Q: The target is a regulator of ribonuclease activity B domain-containing protein from Xanthomonadaceae.

Target sequence: MNSLEDIRALFADLREQTDWNVDGPLTWGYYFTDTSRERLKPLADHLAANGYRFVELYATEDNKRYFLHMERIERLRPETLFNRNQQMEALAAEFGVETFDGIDVEGPPG

Starting nanobody, numbered sequentially along the chain: QVQLVESGGGLVQVGGSLRLSCVVSGSGFGVLVVGWYRQAPGKRREMVADIFLGGSTDYAGSVKGRFTISRDNAKKTSYLQMNNVKPEDTGVYYCRLGRRFSYWGQGTQVTVSS

Predicted complex (target, then binder):
Amino acid sequence: MNSLEDIRALFADLREQTDWNVDGPLTWGYYFTDTSRERLKPLADHLAANGYRFVELYATEDNKRYFLHMERIERLRPETLFNRNQQMEALAAEFGVETFDGIDVEGPPG
Amino acid sequence: QVQLVESGGGLVQVGGSLRLSCVVSGSGFGVLVVGWYRQAPGKRREMVADIFLGGSTDYAGSVKGRFTISRDNAKKTSYLQMNNVKPEDTGVYYCRLGRRFSYWGQGTQVTVSS
């Protein structure tokens, strides 16, 4: 589980190290991991139906685990991202997916 | 400023072991993927291993079963345990924090000799 302190520090670093408008829309990515592609697909479908974009579902090199990468362009604050991550962890559990494995971030598309 | 400092590189004999460390000062360690990459002279940087916040890992096929990535979030440190090293493991090893937007260290040299 990400701490709010770590998330606040991430936002501060983005302000210092990028030319992005960190208070505006960014591309936020979310990773889920399981040994079963079939458990990840319903979660991906659920998220896609709820405004997230599917980026990739890929296997580790040994084909023993799968990573689901979903993203959404949105404006978030540290507190709302903290809550979002808790929601993602709960959603993973609801779908029987082994792990909500963290986030990624990139600037606005274009 | 976020800084990543790799250490633990050096000369190691074929079949030997070496442990690399990456200490992260600053933020982001607890929320982002940590990776190790390597670059041999004249070649492009290649992935060695990734470890995600929840502990899931991915390894390059060439190192699977020989290398182990780990992270200690309390110490903001990642480790790369390199066992049964081969000459092709020679190169500069970099740690990376993040995947799309990422921070990189300056690297540590690993040289495998017979």

A: The structures and outcomes here all come from computer prediction rather than measurement, so real binding may differ.

Q: What does Phe52→Lys + Leu53→Arg do in the nanobody's CDR2?

A: The candidate scores far below the starting design, which remains the template. Phe52 originally rests against the target's Tyr31, Phe67 and Asp101, and Leu53 pairs its backbone with that aspartate's. After the swaps, no reliable placement emerges. Losing a ring beside target aromatics is a plausible cause, though the two changes cannot be separated here.

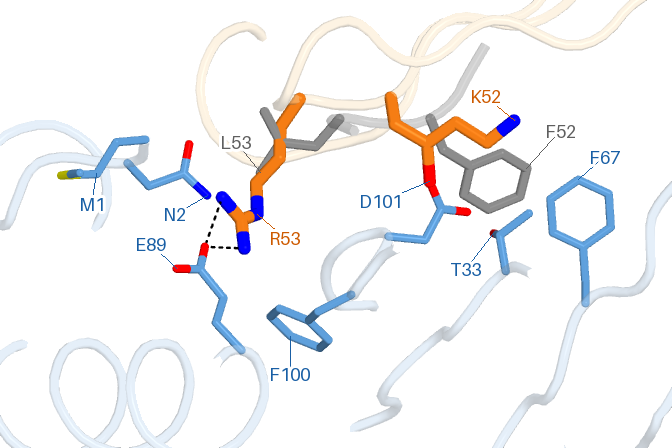
Phe52→Lys + Leu53→Arg near the target's Asn2, Phe67 and Asp101, with old side chains gray, new ones orange and target residues blue. The close-ups each come from a single predicted structure, whose polar contacts are dashed; the text follows the consensus of the predictions, so the two can differ.

Q: And Phe52→Val alone?

A: This is a far poorer predicted binder, again with no trustworthy binding position. Valine is hydrophobic but much shorter than phenylalanine, which suggests that greasiness is not enough to bridge the target's Tyr31 and Phe67.

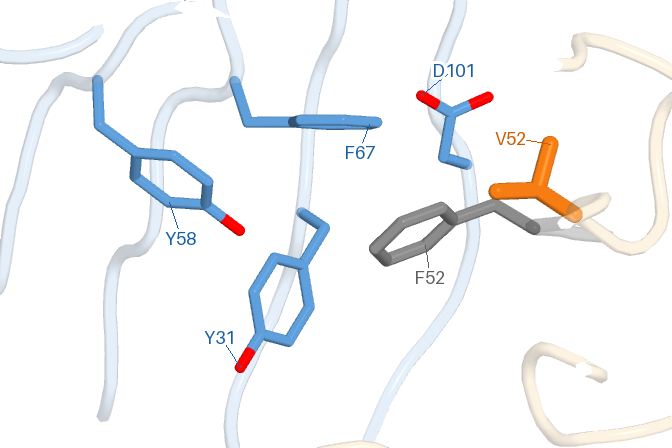
Phe52→Val beside the target's Tyr31, Tyr58, Phe67 and Asp101.

Q: How does Ser27→Ala + Phe52→Asp fare?

A: It falls far below the template and has no credible docked arrangement. Alanine lacks the hydroxyl that CDR1's Ser27 offers the target's Asp13, while Asp52 would bring a negative charge near the target's Asp101. Removing the ring at 52 has already proved costly by itself, so this says little about position 27.

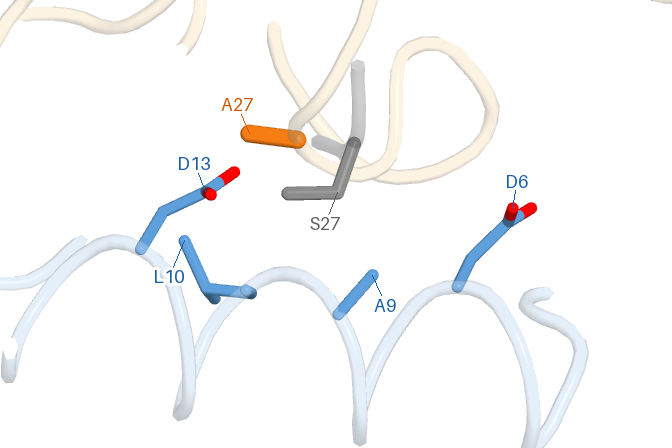
Ser27→Ala near the target's Ala9, Leu10 and Asp13, with the variant overlaid on the earlier design's pose.

Q: What about Val31→Asn + Asp58→Ser?

A: The pair makes a poorer predicted binder. In CDR1, Val31 nestles among the target's Asn2, Asp6, Leu10 and Ile103; asparagine hydrogen-bonds to Asn2 but leaves the hydrophobic neighbors. In CDR2, Asp58 lies against the target's Thr60 and Phe67 and bonds to the Glu61 backbone, whereas serine only grazes Phe67. Either loss could be responsible.

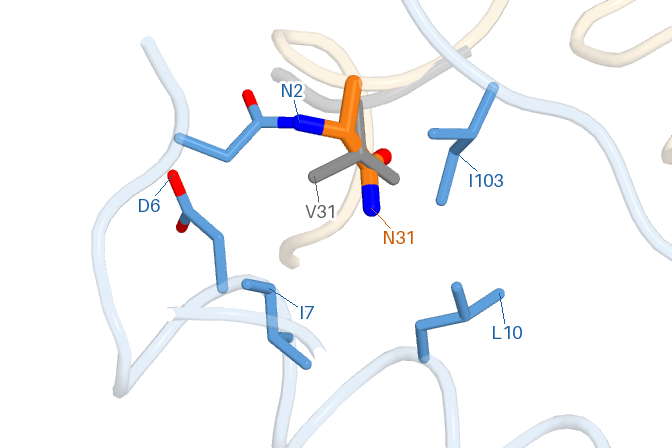
Val31→Asn among the target's Asn2, Asp6, Leu10 and Ile103.

Q: What follows from Leu53→Tyr?

A: It scores about level with the template, which stays. Tyrosine keeps the contact with the target's Asn2 and the backbone pairing with Asp101, and adds contact and a hydrogen bond to Met1. Chain ends are often mobile, which may be why reaching this one brings little.

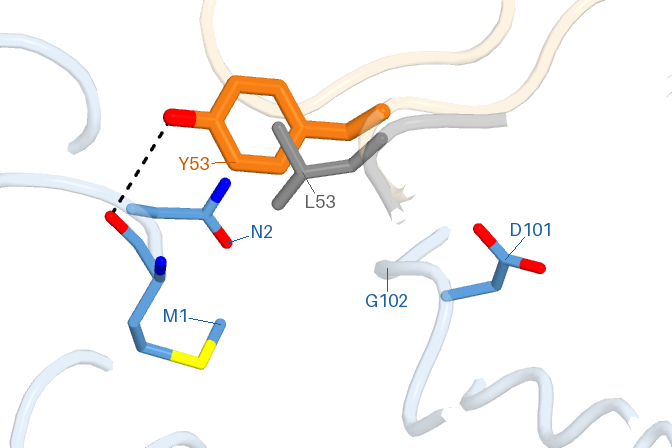
Leu53→Tyr beside the target's Met1, Asn2 and Asp101.

Q: How does Gly54→Arg + Asp58→Gly compare?

A: This candidate scores below the template. CDR2's Arg54 forms a salt bridge with the target's Glu89, touches Thr99 and bonds to the Phe100 backbone, but gives up glycine's backbone bond to Asp101. Gly58 retains only a faint touch on the target's Thr60. The new contacts apparently fail to repay the combined losses.

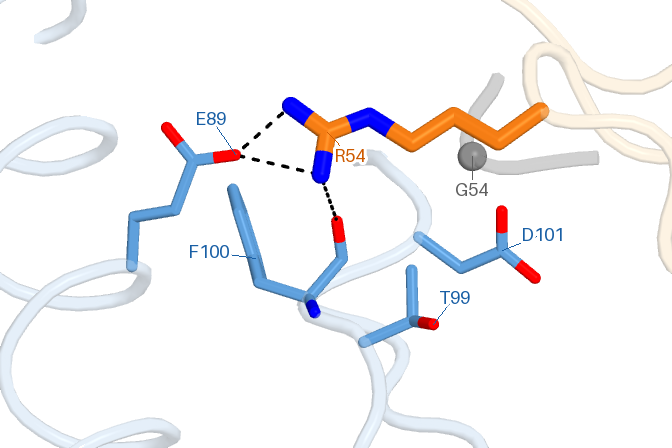
Gly54→Arg with the target's Glu89, Thr99, Phe100 and Asp101.

Q: What happens with Val31→Phe + Tyr59→Val?

A: Predicted binding is essentially unchanged, and neither swap is kept. Phe31 holds valine's contacts, reaches the target's Ile7 and pairs its backbone with Ile103, so there seems to be room for a larger hydrophobic group. CDR2's position 59 just brushes the target's Glu61 with either side chain.

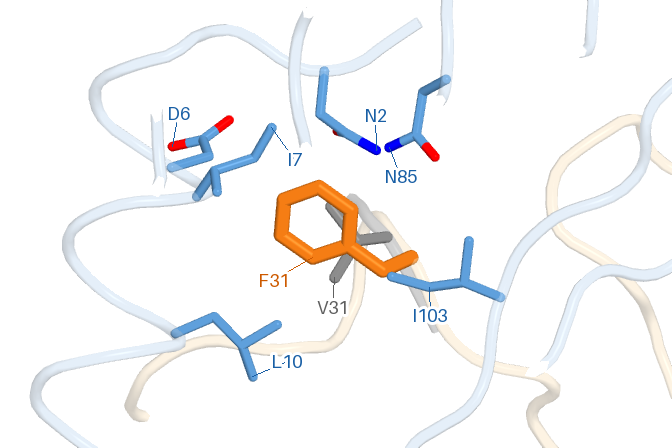
Val31→Phe among the target's Asn2, Asp6, Ile7, Leu10 and Ile103.

Q: And Leu32→Ile + Asp58→Asn?

A: A poorer predicted binder results. In CDR1, isoleucine, like leucine, only skims the target's Leu10 and Ile103. Asn58 still meets the target's Phe67 but loses Thr60 and the Glu61 backbone bond. A carboxylate accepts hydrogen bonds more strongly than an amide, so position 58 is the likelier cause, although it is not isolated.

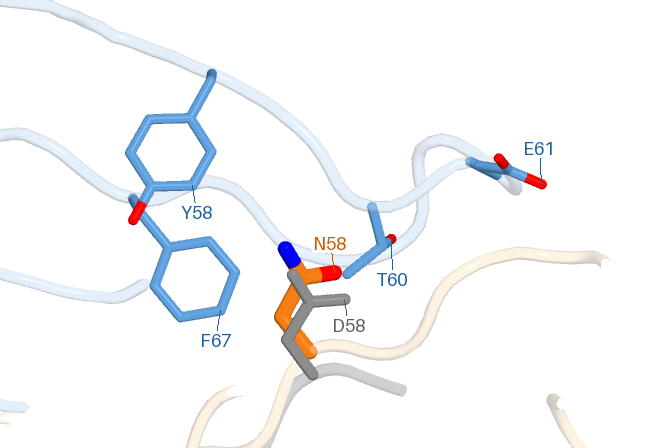
Asp58→Asn near the target's Tyr58, Thr60, Glu61 and Phe67.

Q: What comes of Gly30→Asn + Leu53→Asp?

A: The candidate scores above the template and replaces it. CDR1's Asn30 keeps glycine's backbone bond to the target's Asn2 and adds contact and a hydrogen bond with Asp6. Asp53 hydrogen-bonds to Asn2, where leucine simply leaned on it, and the nanobody's Gly54 and Ser56 gain backbone bonds to the target's Asp101. A closer fit of CDR2 along that strand may help, but the credit belongs to the pair.

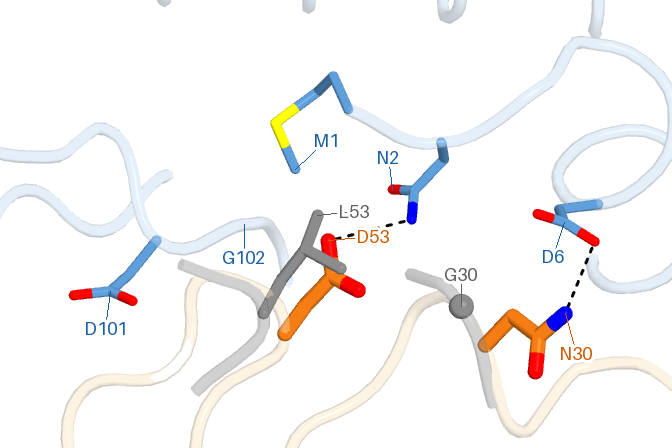
Gly30→Asn + Leu53→Asp with the target's Asn2, Asp6 and Asp101.

Q: Where does Gly54→Ala + Tyr59→Phe land?

A: Below the new template. Ala54 touches the target's Asp101 but loses glycine's backbone bonds to it, and neighboring Gly55 loses its bond too. Position 59 remains peripheral. Glycine can adopt backbone angles that other residues resist, so this turn may depend on it, in keeping with the arginine result.

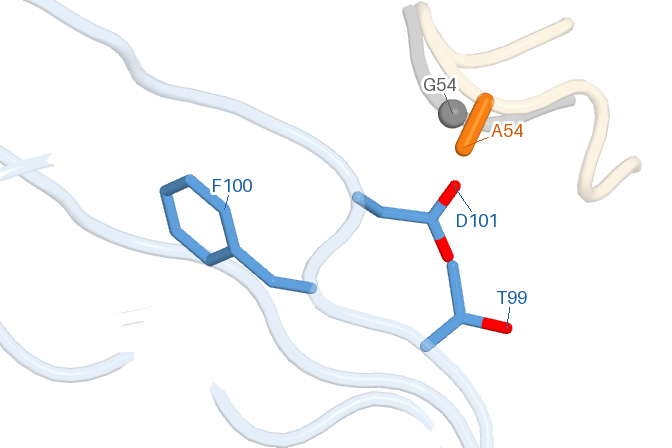
Gly54→Ala beside the target's Thr99, Phe100 and Asp101.

Q: What is the result of Asp53→Asn + Asp58→Trp?

A: It is a much poorer predicted binder. Asn53 preserves aspartate's hydrogen bonds, while Trp58 leaves the target's Thr60 for Tyr58 and Phe67. Farther away, CDR3's Phe101 loses its backbone pairing with the target's Val105. The bulky ring may shift the whole nanobody, though removing two negative charges could also matter.

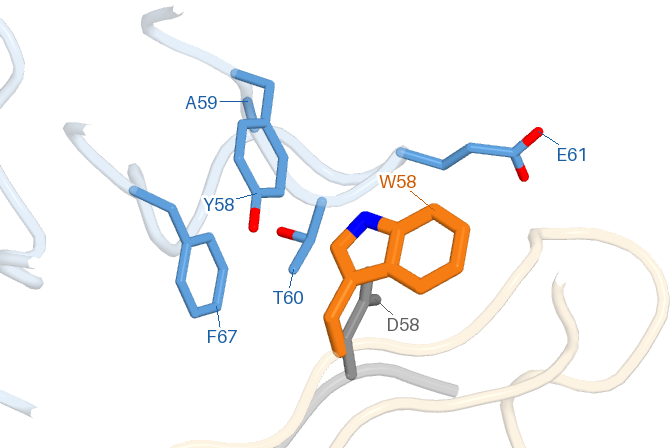
Asp58→Trp near the target's Tyr58, Thr60 and Phe67.

Q: How about Val31→Tyr?

A: That scores below the template. Tyrosine reaches the target's Ile7 and bonds to the backbones of Ser3 and Ile103, but loses Leu10. The nanobody's Gly28 and Asn30 also lose backbone bonds to the target's Asp13 and Asn2. Since phenylalanine was tolerated in an earlier pair, accommodating the hydroxyl may be what displaces CDR1.

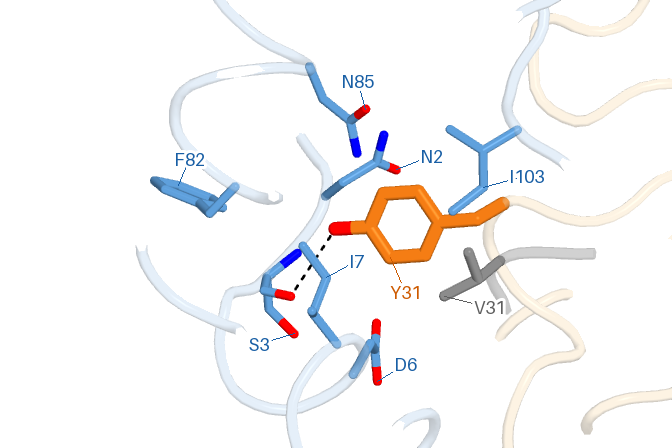
Val31→Tyr among the target's Asn2, Ser3, Ile7 and Ile103.

Q: What do Asp53→Val + Ser56→Thr give?

A: They give a better predicted binder, which becomes the template. Val53 drops the hydrogen bond to the target's Asn2, keeps the backbone pairing with Asp101 and settles against Gly102. Thr56 retains serine's contacts with the target's Thr33 and Phe67 and its side-chain bond to Asp101, although backbone bonds from positions 54 and 56 are lost. Both new residues are beta-branched and favor extended backbones, which may suit this strand, and valine removes a negative charge near Asp101. Their separate contributions are unknown.

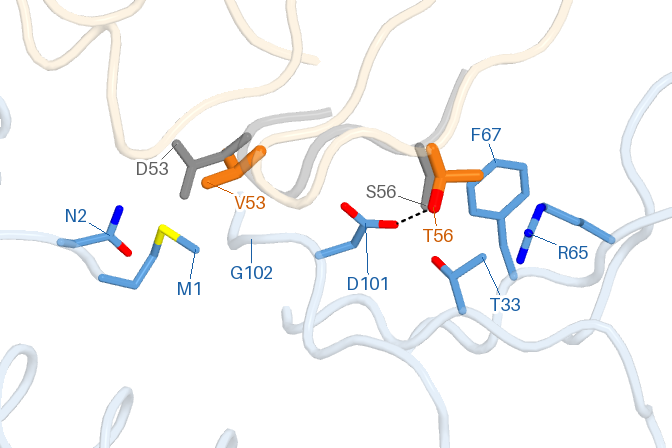
Asp53→Val + Ser56→Thr with the target's Thr33, Phe67, Asp101 and Gly102.

Q: What does Arg100→Phe do in CDR3?

A: The candidate drops far below the template. Arginine forms a salt bridge with the target's Glu71 and lies along Asp104 and Glu106. Phenylalanine touches the target's His69, Asp104, Val105 and Glu106 but cannot balance the acids' charge, and the nanobody's Phe101 loses its backbone pairing with Val105. This acidic patch appears to need a positive partner.

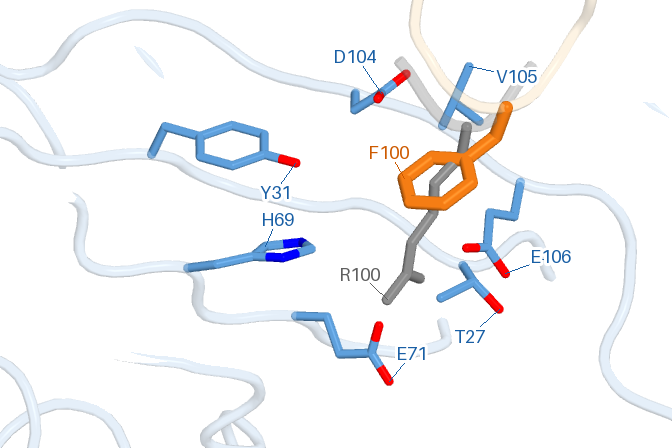
Arg100→Phe near the target's His69, Glu71, Asp104 and Glu106.

Q: And Leu32→Phe?

A: This one scores above the template and is carried forward. Leucine makes only glancing contact with the target's Leu10, Ile103 and Asp104, whereas phenylalanine sits firmly against them and reaches Val105. Nearby hydrogen bonds rearrange, with the nanobody's Ser27 gaining some and Gly28 and Asn30 losing theirs to the target's Asp13 and Asn2. The ring probably fills a hydrophobic space between helix and strand that leucine and isoleucine leave partly empty.

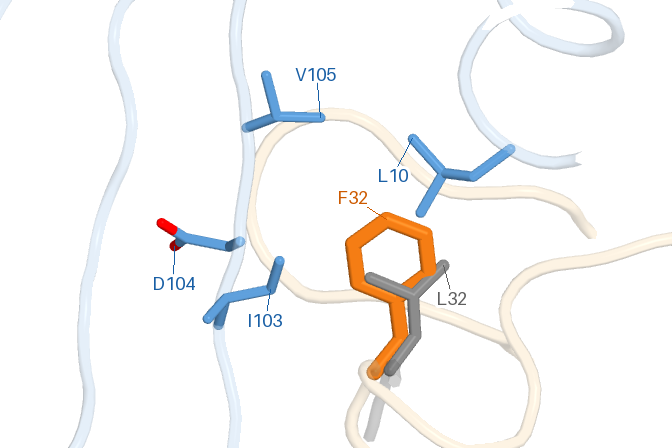
Leu32→Phe against the target's Leu10, Ile103, Asp104 and Val105.

Q: How does Gly55→Ala + Tyr59→His perform?

A: It roughly ties with the template and is not adopted. Before and after, these CDR2 positions hardly meet the target, 55 at Asp101 and 59 at Glu61. The framework's Lys64 loses its salt bridge with the target's Asp62 at no evident cost, suggesting that this edge matters little.

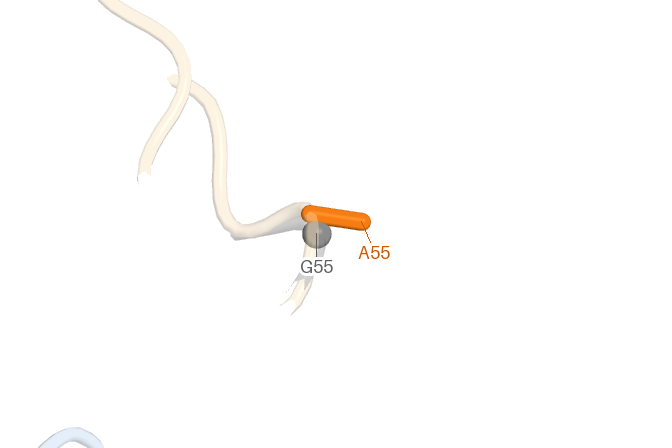
Gly55→Ala, with no target residue close enough to be drawn.

Q: What about Ser27→Trp + Tyr59→Phe?

A: Together they make a far poorer predicted binder. Ser27 fits tightly against the target's helix, bonding to Asp13 and the backbones of Ala9 and Leu10. Tryptophan touches Leu10, Asp13 and Leu14 but makes none of those bonds, and the nanobody's Gln1 and Val2 lose contacts with the same helix. With position 59 still marginal, crowding at 27 is the likelier explanation.

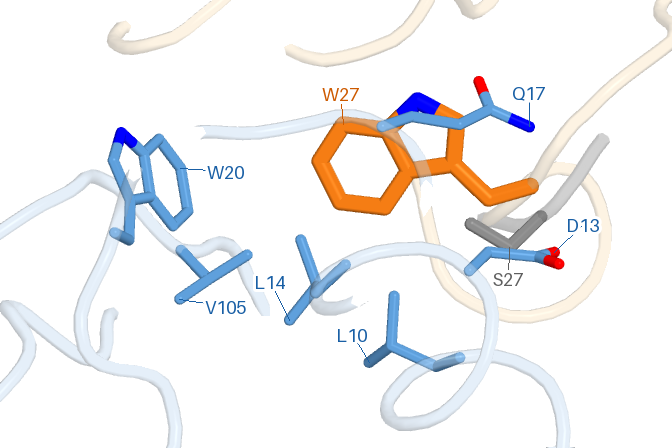
Ser27→Trp near the target's Leu10, Asp13 and Leu14, with the old binder overlaid on the new pose.

Q: And Ser27→Gly?

A: The prediction is about the same as for the template, so serine stays. Glycine keeps only the backbone bond to the target's Asp13. Set beside the tryptophan result, this suggests that smallness matters more here than serine's hydroxyl.

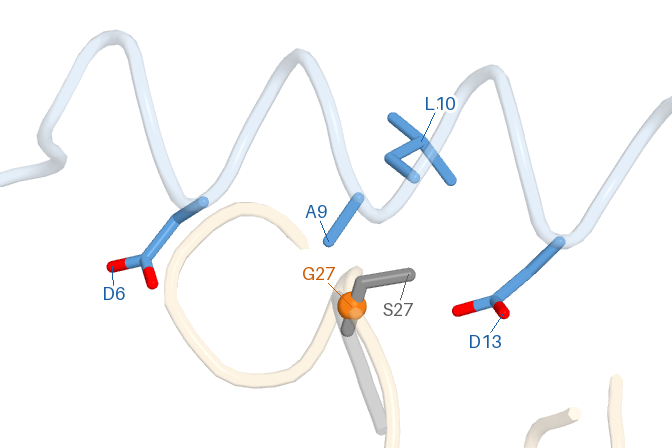
Ser27→Gly beside the target's Ala9, Leu10 and Asp13.

Q: How does Phe52→Trp fare?

A: It scores on a par with the template, which is retained. Tryptophan covers the same target residues, Tyr31, Phe67 and Asp101. Given the outcomes with lysine, valine and aspartate, a broad aromatic face seems to be the requirement.

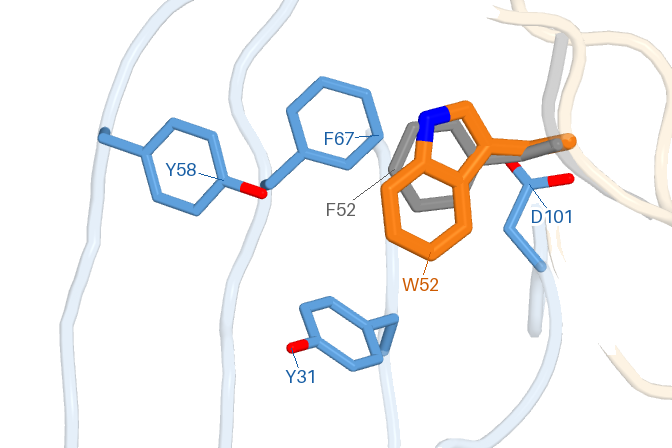
Phe52→Trp beside the target's Tyr31, Phe67 and Asp101.

Q: Which design is best overall?

A: The template carrying Gly30→Asn + Leu32→Phe + Leu53→Val + Ser56→Thr. It is a far better predicted binder than the starting design, and its interface is modelled with confidence.

Its sequence: QVQLVESGGGLVQVGGSLRLSCVVSGSGFNVFVVGWYRQAPGKRREMVADIFVGGTTDYAGSVKGRFTISRDNAKKTSYLQMNNVKPEDTGVYYCRLGRRFSYWGQGTQVTVSS

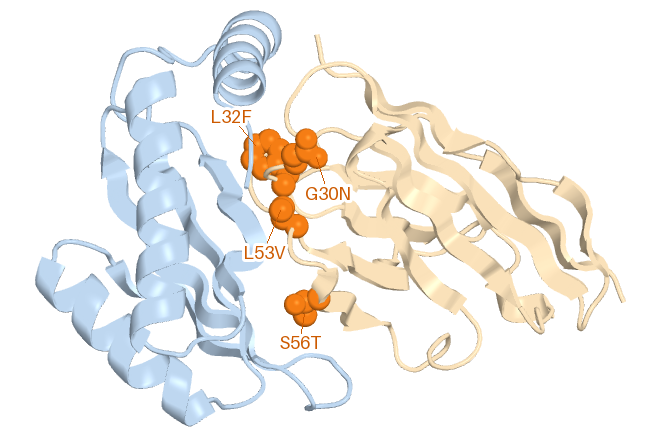
The whole final complex, with the target pale blue, the nanobody pale orange and side chains that differ from the start shown as orange spheres.

Q: What does this target want from a binder?

A: The predictions favor an aromatic ring at nanobody position 52 against the target's Tyr31 and Phe67, phenylalanine at 32 over Leu10, Ile103 and Val105, and arginine at 100 facing Glu71, Asp104 and Glu106. Single swaps support each of these.

They also favor backbone pairing along the target's strand from Asp101 to Val105, made by nanobody residues 31, 53 and 101. Valine or phenylalanine suits 31, while 53 accepts varied side chains, with Val53 and Thr56 the best combination seen. The nanobody's Phe101 also rests on the target's Leu14, Thr18 and Trp20, but is never varied. Paired swaps point, less firmly, to asparagine at 30, glycine at 54 and aspartate at 58. Position 27 appears to need something small, and 55 and 59 look permissive.

The changes to avoid, by these predictions, are removing the ring at 52 or the charge at 100, putting tyrosine at 31, and probably adding bulk at 27 or 58. Extra contacts often bring no predicted gain, especially when existing backbone hydrogen bonds are lost in the exchange.